# Variants of a minibinder against a bS18 alanine N-acetyltransferase

The target was the [ribosomal protein bS18]-alanine N-acetyltransferase from Clostridia.

Target sequence: MTIDDVDAVHAIEAATFPVPWSRESFEKEVTENKCARYLVLKEDGDCVAYAGLWLVLDEGHVTNIAVREDRRGLGYGERITRALIQLAADSGLSFLTLECRRSNARAQALYHKLGFRDVGFRKRYYENSEDALIMYLQPLPESHPENDPWLQTE

Starting binder: REVAADFEIPGNDDRAVLVIAFRGYRLIPGKLFRIVLYDADGRVIFEYVQTISGPDRVSIRLNRDEVRRVRAQIAAGALRVVVDDLN

Backbone model:
């Protein structure tokens, strides 16, 4: 993700989440946060999905994963999540973690399919007082940093 | 029990990760723990229940309101941690 992608990514974020990050927060992720890694999927030059993580010690903390509303159900969510998982492995991380709404059965099913497992919860974490399910992916897949299209050139 | 710890909070104002590095206490990886943070007045900031990946630290994802509260308590040197082994 580059600075030129921020407006499109923020538009997806604002349309997807009830309490979205600000545009400025995404701008800072690109320009200031050395521990942030963001992926963008494009279709015909248009951003259709994004995913990000923070490198914290040897841990990957997923920030957000979203697919543009009019492109959902076409496999982009799985594609970008698999790419983020491989980026985490290629970055030398020990595991990847995320939180997900307890009510979001589709996202949970995708994460379980990809090997995430439930490890805990946060009571009343979301704006509507919904609990967050905490999930880990450990171990990560085999590391191939030399083949990763997202490392250092992205 | 209350444990001595050091704190780091990488992230931004919308979300952050609280890293709690325990001193003189070791968690058992794969075991379930309850971790409670208290402010200077003894009020619960949040309660965290999770299986733990490493023996000497935990990383806790914070929402926007929690980031504000935790940063204030770290700045005041007032954040306290209680750990319960639930096994």
């Amino acid at each position: 993700m580059t600075i030129d992608d921020v407006d499109a990514v923020h538009a997806i974020e604002a349309a997807t989440f009830p309490v979205p990050w600000s545009r400025e927060s995404f701008e800072k992720e690109v320009t200031e946060n050395k521990c942030a890694r963001y992926l963008v999927l494009k279709e015909d030059g248009d951003c259709v999905a994004y995913a990000g993580l923070w490198l914290v010690l040897d841990e990957g903390h997923v920030t957000n994963i979203a697919v543009r509303e009019d492109r959902r159900g076409l496999g982009y969510g799985e594609r970008i999540t698999r790419a983020l998982i491989q980026l985490a492995a290629d970055s030398g991380l020990s595991f990847l973690t995320l939180e997900c709404r307890r009510s979001n059965a589709r996202a949970q099913a995708l994460y379980h399919k990809l090997g995430f497992r439930d490890v805990g919860f946060r009571k009343r974490y979301y704006e509507n007082s919904e609990d967050a399910l905490i999930m880990y992916l450990q171990p990560l897949p085999e590391s191939h940093p030399e083949n990763d299209p997202w490392l250092q050139t992205e | 029990r209350e444990v001595a710890a050091d704190f780091e909070i990488p992230g931004n104002d919308d979300r952050a990760v609280l890293v709690i590095a325990f001193r003189g206490y070791r968690l058992i990886p794969g075991k379930l723990f309850r971790i409670v943070l208290y402010d200077a007045d003894g009020r619960v900031i949040f309660e965290y229940v999770q299986t733990i990946s490493g023996p000497d630290r935990v990383s806790i994802r914070l929402n926007r309101d929690e980031v504000r509260r935790v940063r204030a308590q770290i700045a005041a040197g007032a954040l306290r941690v209680v750990v319960d082994d639930l096994n």

All structures and binding outcomes here came from a structure prediction model, and none was measured experimentally.

## Y48A/S53I

With Y48A/S53I, the binder ranked far higher than the starting design. In the binder's fourth strand, Y48 had rested against target R122 and I134, whereas alanine only grazed target F121 and R122. In the following loop, S53 had hardly reached target F95 and Y136, and isoleucine packed against both. Elsewhere, binder D14 gained a hydrogen bond to the backbone of target S22, binder R61 gained one to target H61, and binder Q50 lost its packing.

A branched hydrocarbon plausibly suited the two aromatic rings better than a small hydroxyl did, although neither swap was tested alone. This mutant became the baseline.

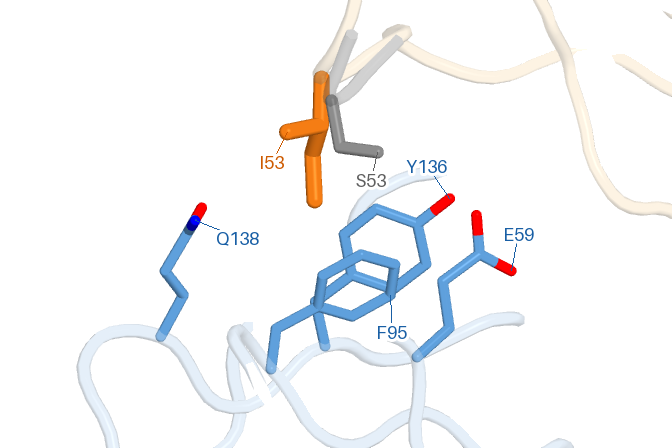
The S53I swap, with the old side chain in gray, the new one in orange and target E59, F95, Y136 and Q138 in blue. Each close-up shows one of several predicted models, with close polar atoms joined by dashes; the text goes by what most predictions agree on, which may be fewer bonds.

## F46E/I53W

Computed binding went down with F46E/I53W. Binder F46, in the fourth strand, had lain against target R122, and glutamate kept that contact while adding a salt bridge. Tryptophan at binder position 53 still touched target F95 but exchanged Y136 for S94 and Q138. Binder Q50 also lost its hydrogen bond to target Y136.

The indole may have been too large to sit where isoleucine had, though a cost from F46E could not be excluded. Neither swap was kept.

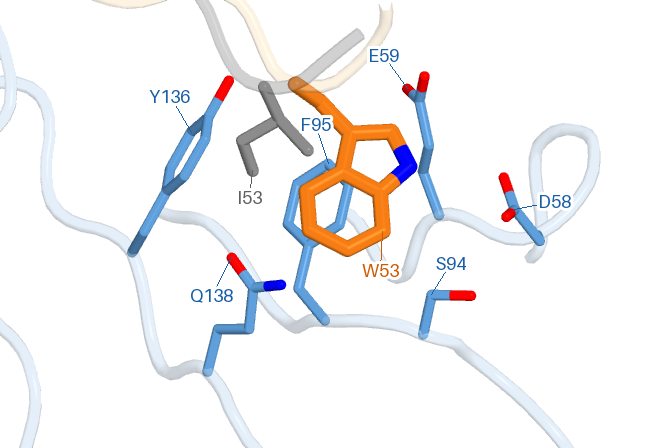
I53W beside target S94, F95, Y136 and Q138.

## F46W/V49W

The F46W/V49W mutant ranked lower than the baseline. Both positions lay in the binder's fourth strand. W46 met target R122 much as phenylalanine had, while W49 preserved valine's backbone hydrogen bond and packing with target F121 and also reached target K123.

Farther away, binder N12 came off target W54, and binder R61 lost both its hydrogen bond and its packing with target H61. Fitting two bulky rings onto one strand may have shifted the binder at the expense of those contacts. The baseline stood.

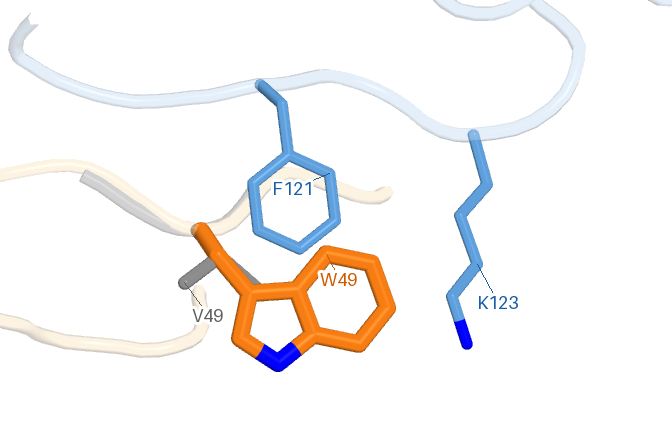
V49W with target F121 and K123.

## V17Q/R61I

The modelled interface deteriorated under V17Q/R61I. From the binder's second strand, V17 had covered target W54, V56 and H61. Glutamine retained only H61, to which it also hydrogen-bonded. In the fifth strand, binder R61 had formed a salt bridge with target E99 and hydrogen bonds to target H61 and the V62 backbone. Isoleucine gave these up, kept the backbone hydrogen bond to target R122 and leaned on target Y125.

Either the loss of nonpolar contact at position 17 or the withdrawal from target E99 could have been responsible. Both swaps were dropped.

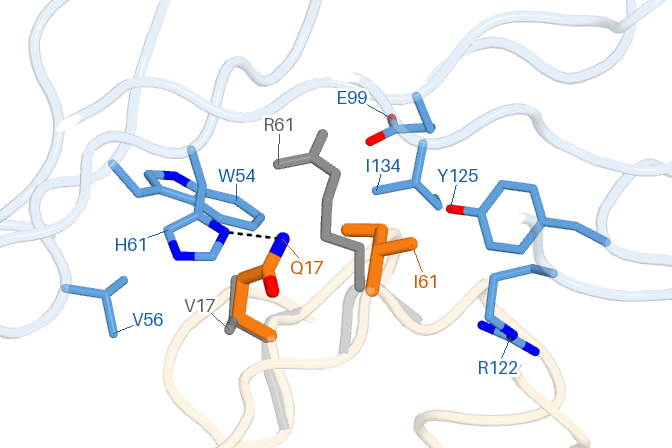
V17Q and R61I among target W54, V56, H61, E99, R122 and Y125.

## G54Y

The single swap G54Y raised computed binding. Glycine in this binder loop had made no lasting contact with the target, whereas tyrosine lay against target D58 and hydrogen-bonded to it. Nearby, binder T51 gained packing and a further hydrogen bond with target V119.

Tyrosine offers both a broad ring and a hydroxyl suited to a carboxylate, so it probably anchored the loop and may have steadied the adjoining strand. G54Y joined the baseline.

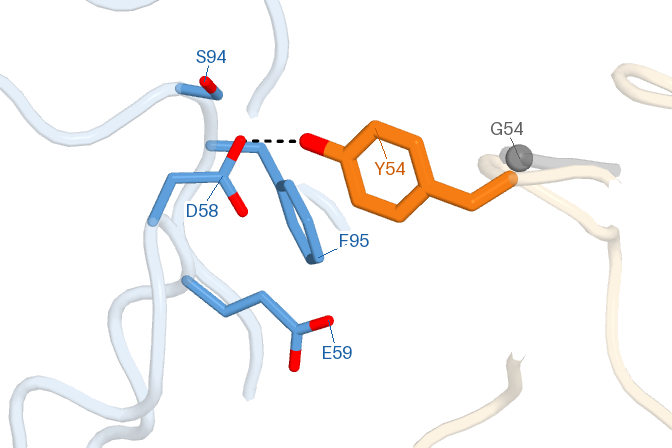
G54Y near target D58, E59, S94 and F95.

## L32E

L32E left the ranking essentially unchanged. Leucine, in the binder's third strand, had only brushed target V119, and glutamate did the same. The position seemed too peripheral for the new charge to matter, and the baseline retained leucine.

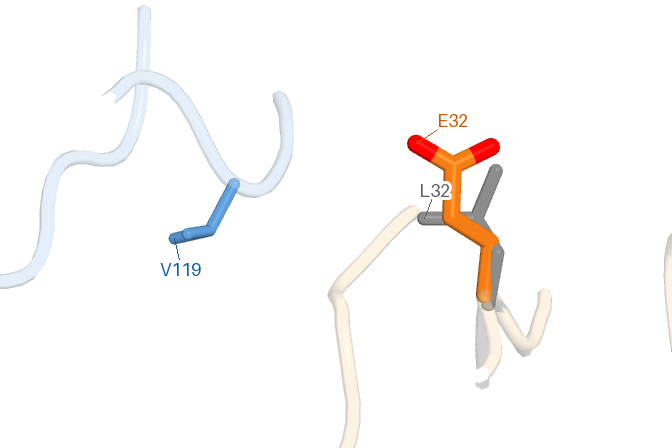
L32E and target V119.

## G11L/T51V

Together, G11L/T51V lowered the ranking. Binder loop residue 11 stayed marginal, skimming target W54 as glycine and target N33 as leucine. In the fourth strand, V51 maintained backbone pairing and packing with target V119 but lacked threonine's additional hydrogen bond to that residue. Its backbone hydrogen bond to target Y136 disappeared too.

Binder R61 also left target H61 and gained a hydrogen bond to the backbone of target T63, while binder R15 lost its own to T63. The cost could not be assigned to either swap, and neither was carried forward.

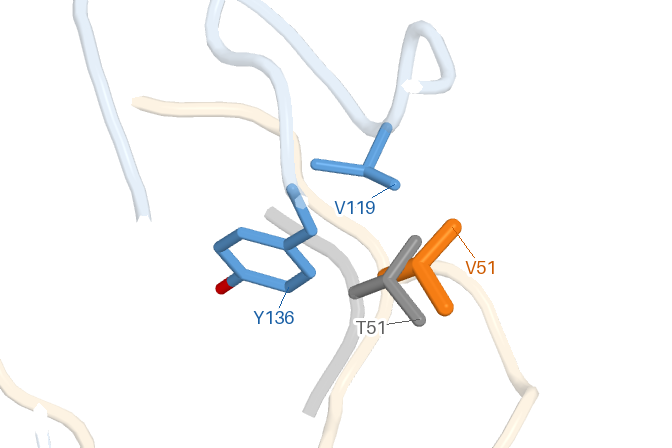
T51V next to target V119 and Y136.

## V17Y/S59Y

Computed binding fell sharply with V17Y/S59Y. Binder Y17 still contacted target W54 and V56 but no longer H61. In the fifth strand, binder S59 had hydrogen-bonded to target E59, and tyrosine replaced that bond with packing against target V56 and L57. Binder P10 and N12 lost their respective contacts with target V56 and W54, while binder Y54 moved its packing from target D58 to E59.

Two large rings converging on target V56 probably crowded a patch that small side chains had fitted. The baseline was retained.

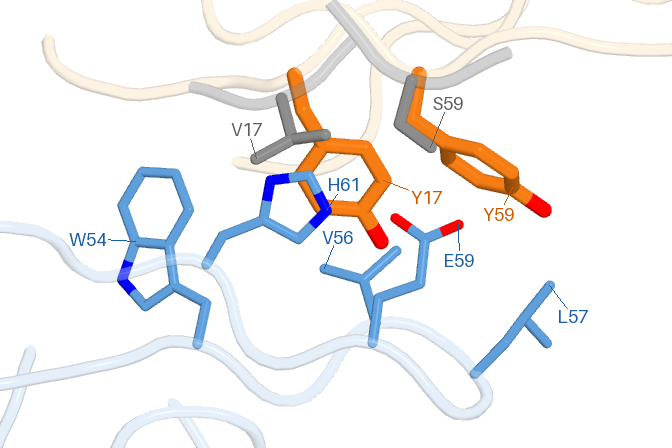
V17Y and S59Y with target W54, V56, L57, E59 and H61.

## E47W/T51I

The E47W/T51I mutant ranked about level with the baseline. In the binder's fourth strand, E47 had paired backbone to backbone with target K123. Tryptophan lost that bond but packed against target F121 and K123, and its backbone bonded to target R122. Binder I51 lacked threonine's extra hydrogen bond, yet unlike valine it preserved the backbone bonds to both target V119 and Y136.

Gains and losses may have cancelled, and the threonine hydroxyl appeared dispensable in this combination. The swaps were not adopted.

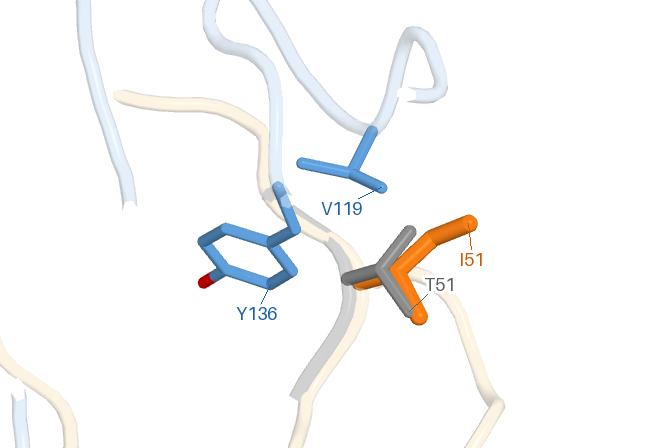
T51I alongside target V119 and Y136.

## T51E/R61M

The modelled interface improved with T51E/R61M. Binder E51 gave up threonine's extra hydrogen bond but formed a salt bridge with target R117, while keeping its backbone bonds to target V119 and Y136. Binder M61 lost arginine's salt bridge and side-chain hydrogen bonds. It packed against target W54 and E99, with its backbone still bonded to target R122.

The new charge pair may have helped, as may a flexible nonpolar chain that reached target W54, which I61 had not done. Their contributions were not separated, and both entered the baseline.

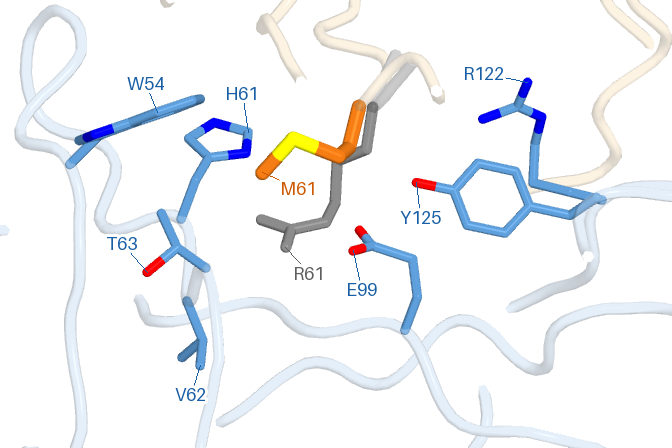
R61M amid target W54, H61, V62, E99 and R122.

## S59T/E66D

S59T/E66D ranked below the updated baseline. Binder T59 kept serine's hydrogen bond to target E59 and added another to target H61. In the binder's helix, E66 had formed a salt bridge with target R122, but aspartate made no persistent contact. Binder Q50 also lost its hydrogen bond to target Y136.

Aspartate, one methylene shorter, apparently could not reach the arginine. That was a plausible cause, although S59T may have contributed. Both swaps were set aside.

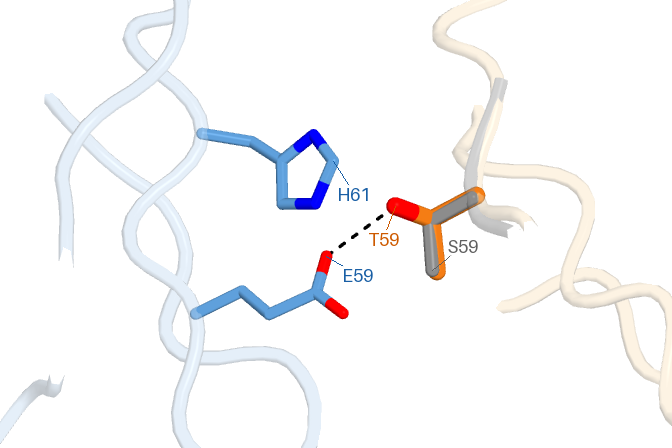
S59T with target E59 and H61.

## A16M

A16M caused a large drop in computed binding. Both alanine and methionine at this position in the binder's second strand scarcely touched target W54. Binder A48 and Q50 even gained packing, against target R122 and I134 respectively.

The contacts did not explain the drop, though the longer side chain might have strained the binder's own fold. Alanine stayed.

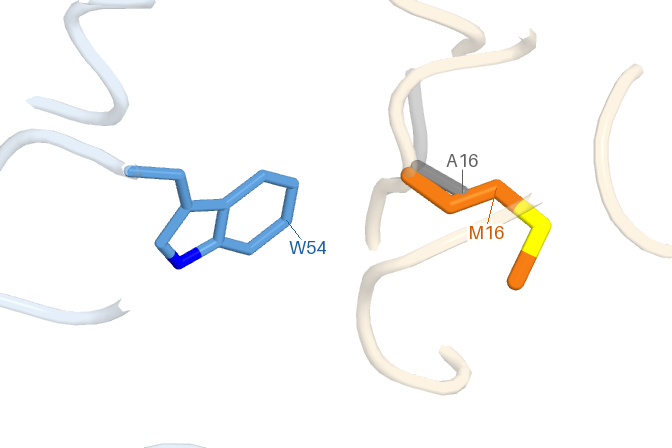
A16M near target W54.

## R15I

With R15I, the modelled interface deteriorated. From a binder loop, R15 had lain against target W21 and W54 while making a salt bridge with target E99 and a hydrogen bond to the backbone of target T63. Isoleucine preserved only the tryptophan contacts.

This lone swap suggested that packing was not enough here. Arginine supplied both a long stem for the rings and a charged tip for the carboxylate, and it remained in the baseline.

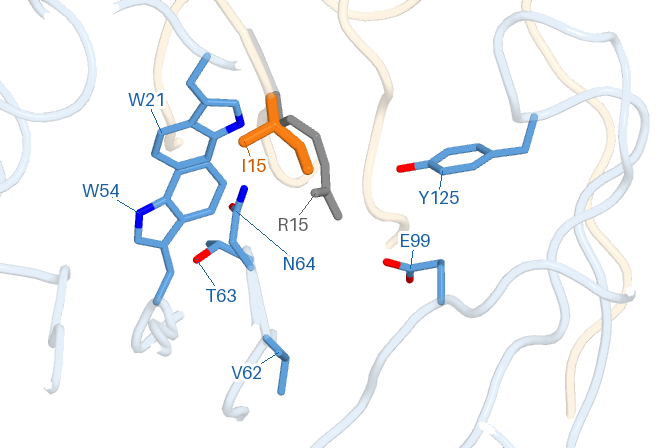
R15I among target W21, W54, T63 and E99.

## E51Y/L62F

The E51Y/L62F mutant ranked far lower. Binder Y51 stayed paired with target V119 but lost the salt bridge to target R117 and the backbone bond to target Y136. In the fifth strand, binder L62 had only skirted target R122 and Y125, whereas phenylalanine pressed against R122. Binder R15 also lost its salt bridge to target E99.

The added packing apparently failed to compensate for the missing polar contacts, though each swap's share was unknown. Neither was kept.

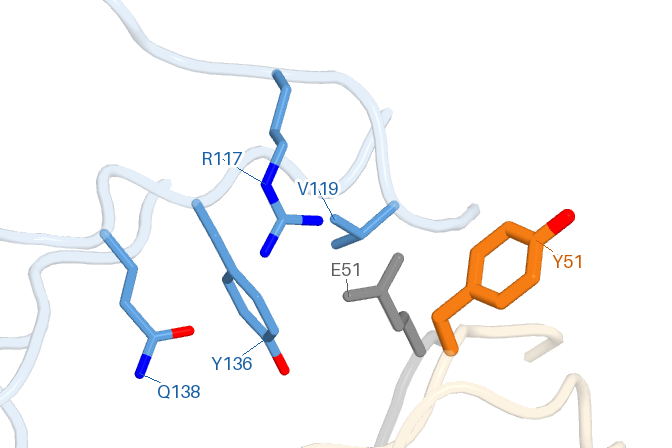
E51Y beside target R117, V119, Y136 and Q138.

## P10L

Computed binding held roughly steady with P10L. Proline in this binder loop had rested on target V56, while leucine made only glancing contact with target W54 and V56. Binder N12 also slipped off target W54. These loop contacts seemed to contribute little, and proline was retained.

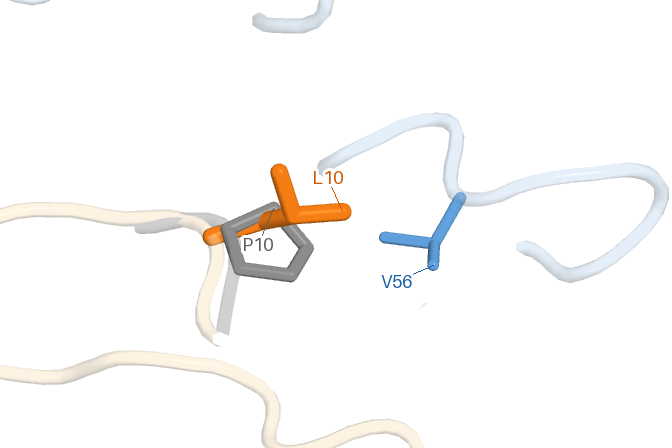
P10L and target V56.

## Y48A/T51E/S53I/G54Y/R61M

The best design overall carried Y48A/T51E/S53I/G54Y/R61M. It ranked far higher than the start, and its interface was predicted with confidence.

Final binder: REVAADFEIPGNDDRAVLVIAFRGYRLIPGKLFRIVLYDADGRVIFEAVQEIIYPDRVSIMLNRDEVRRVRAQIAAGALRVVVDDLN

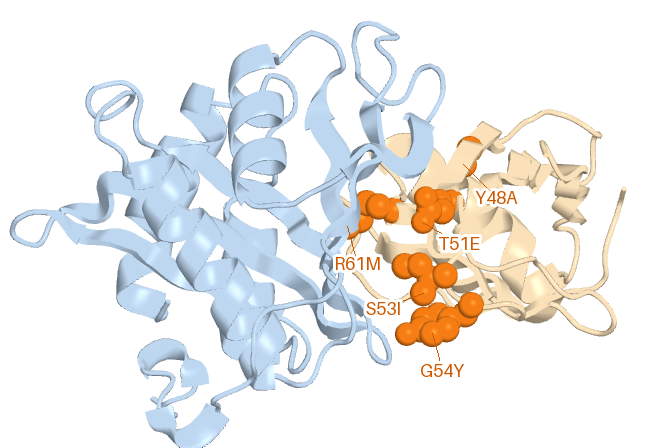
The final complex, with the target in pale blue, the binder in pale orange and side chains that differ from the start as orange spheres.

The predictions favored a binder whose fourth strand paired with target V119, F121 and K123 through the backbones of residues 51, 49 and 47. Along that strand and its loop, they favored glutamate at 51 for target R117, a medium-sized aliphatic residue at 53 for target F95 and Y136, and tyrosine at 54 for target D58. Around target W54 and E99, the preferred binder residues were arginine at 15, compact valine at 17 and flexible methionine at 61. Binder S59 supplied a small hydroxyl for target E59, and binder E66 an acid long enough to reach target R122. Of these preferences, only binder R15 and Y54 rested on single swaps.

The predictions argued against replacing binder A16 with a long side chain or removing the charge at 15. Less certainly, since the swaps came in pairs, they also disfavored shortening the acid at 66 and placing bulky rings at 17 and 59, at 49, at 53, or at 51 and 62.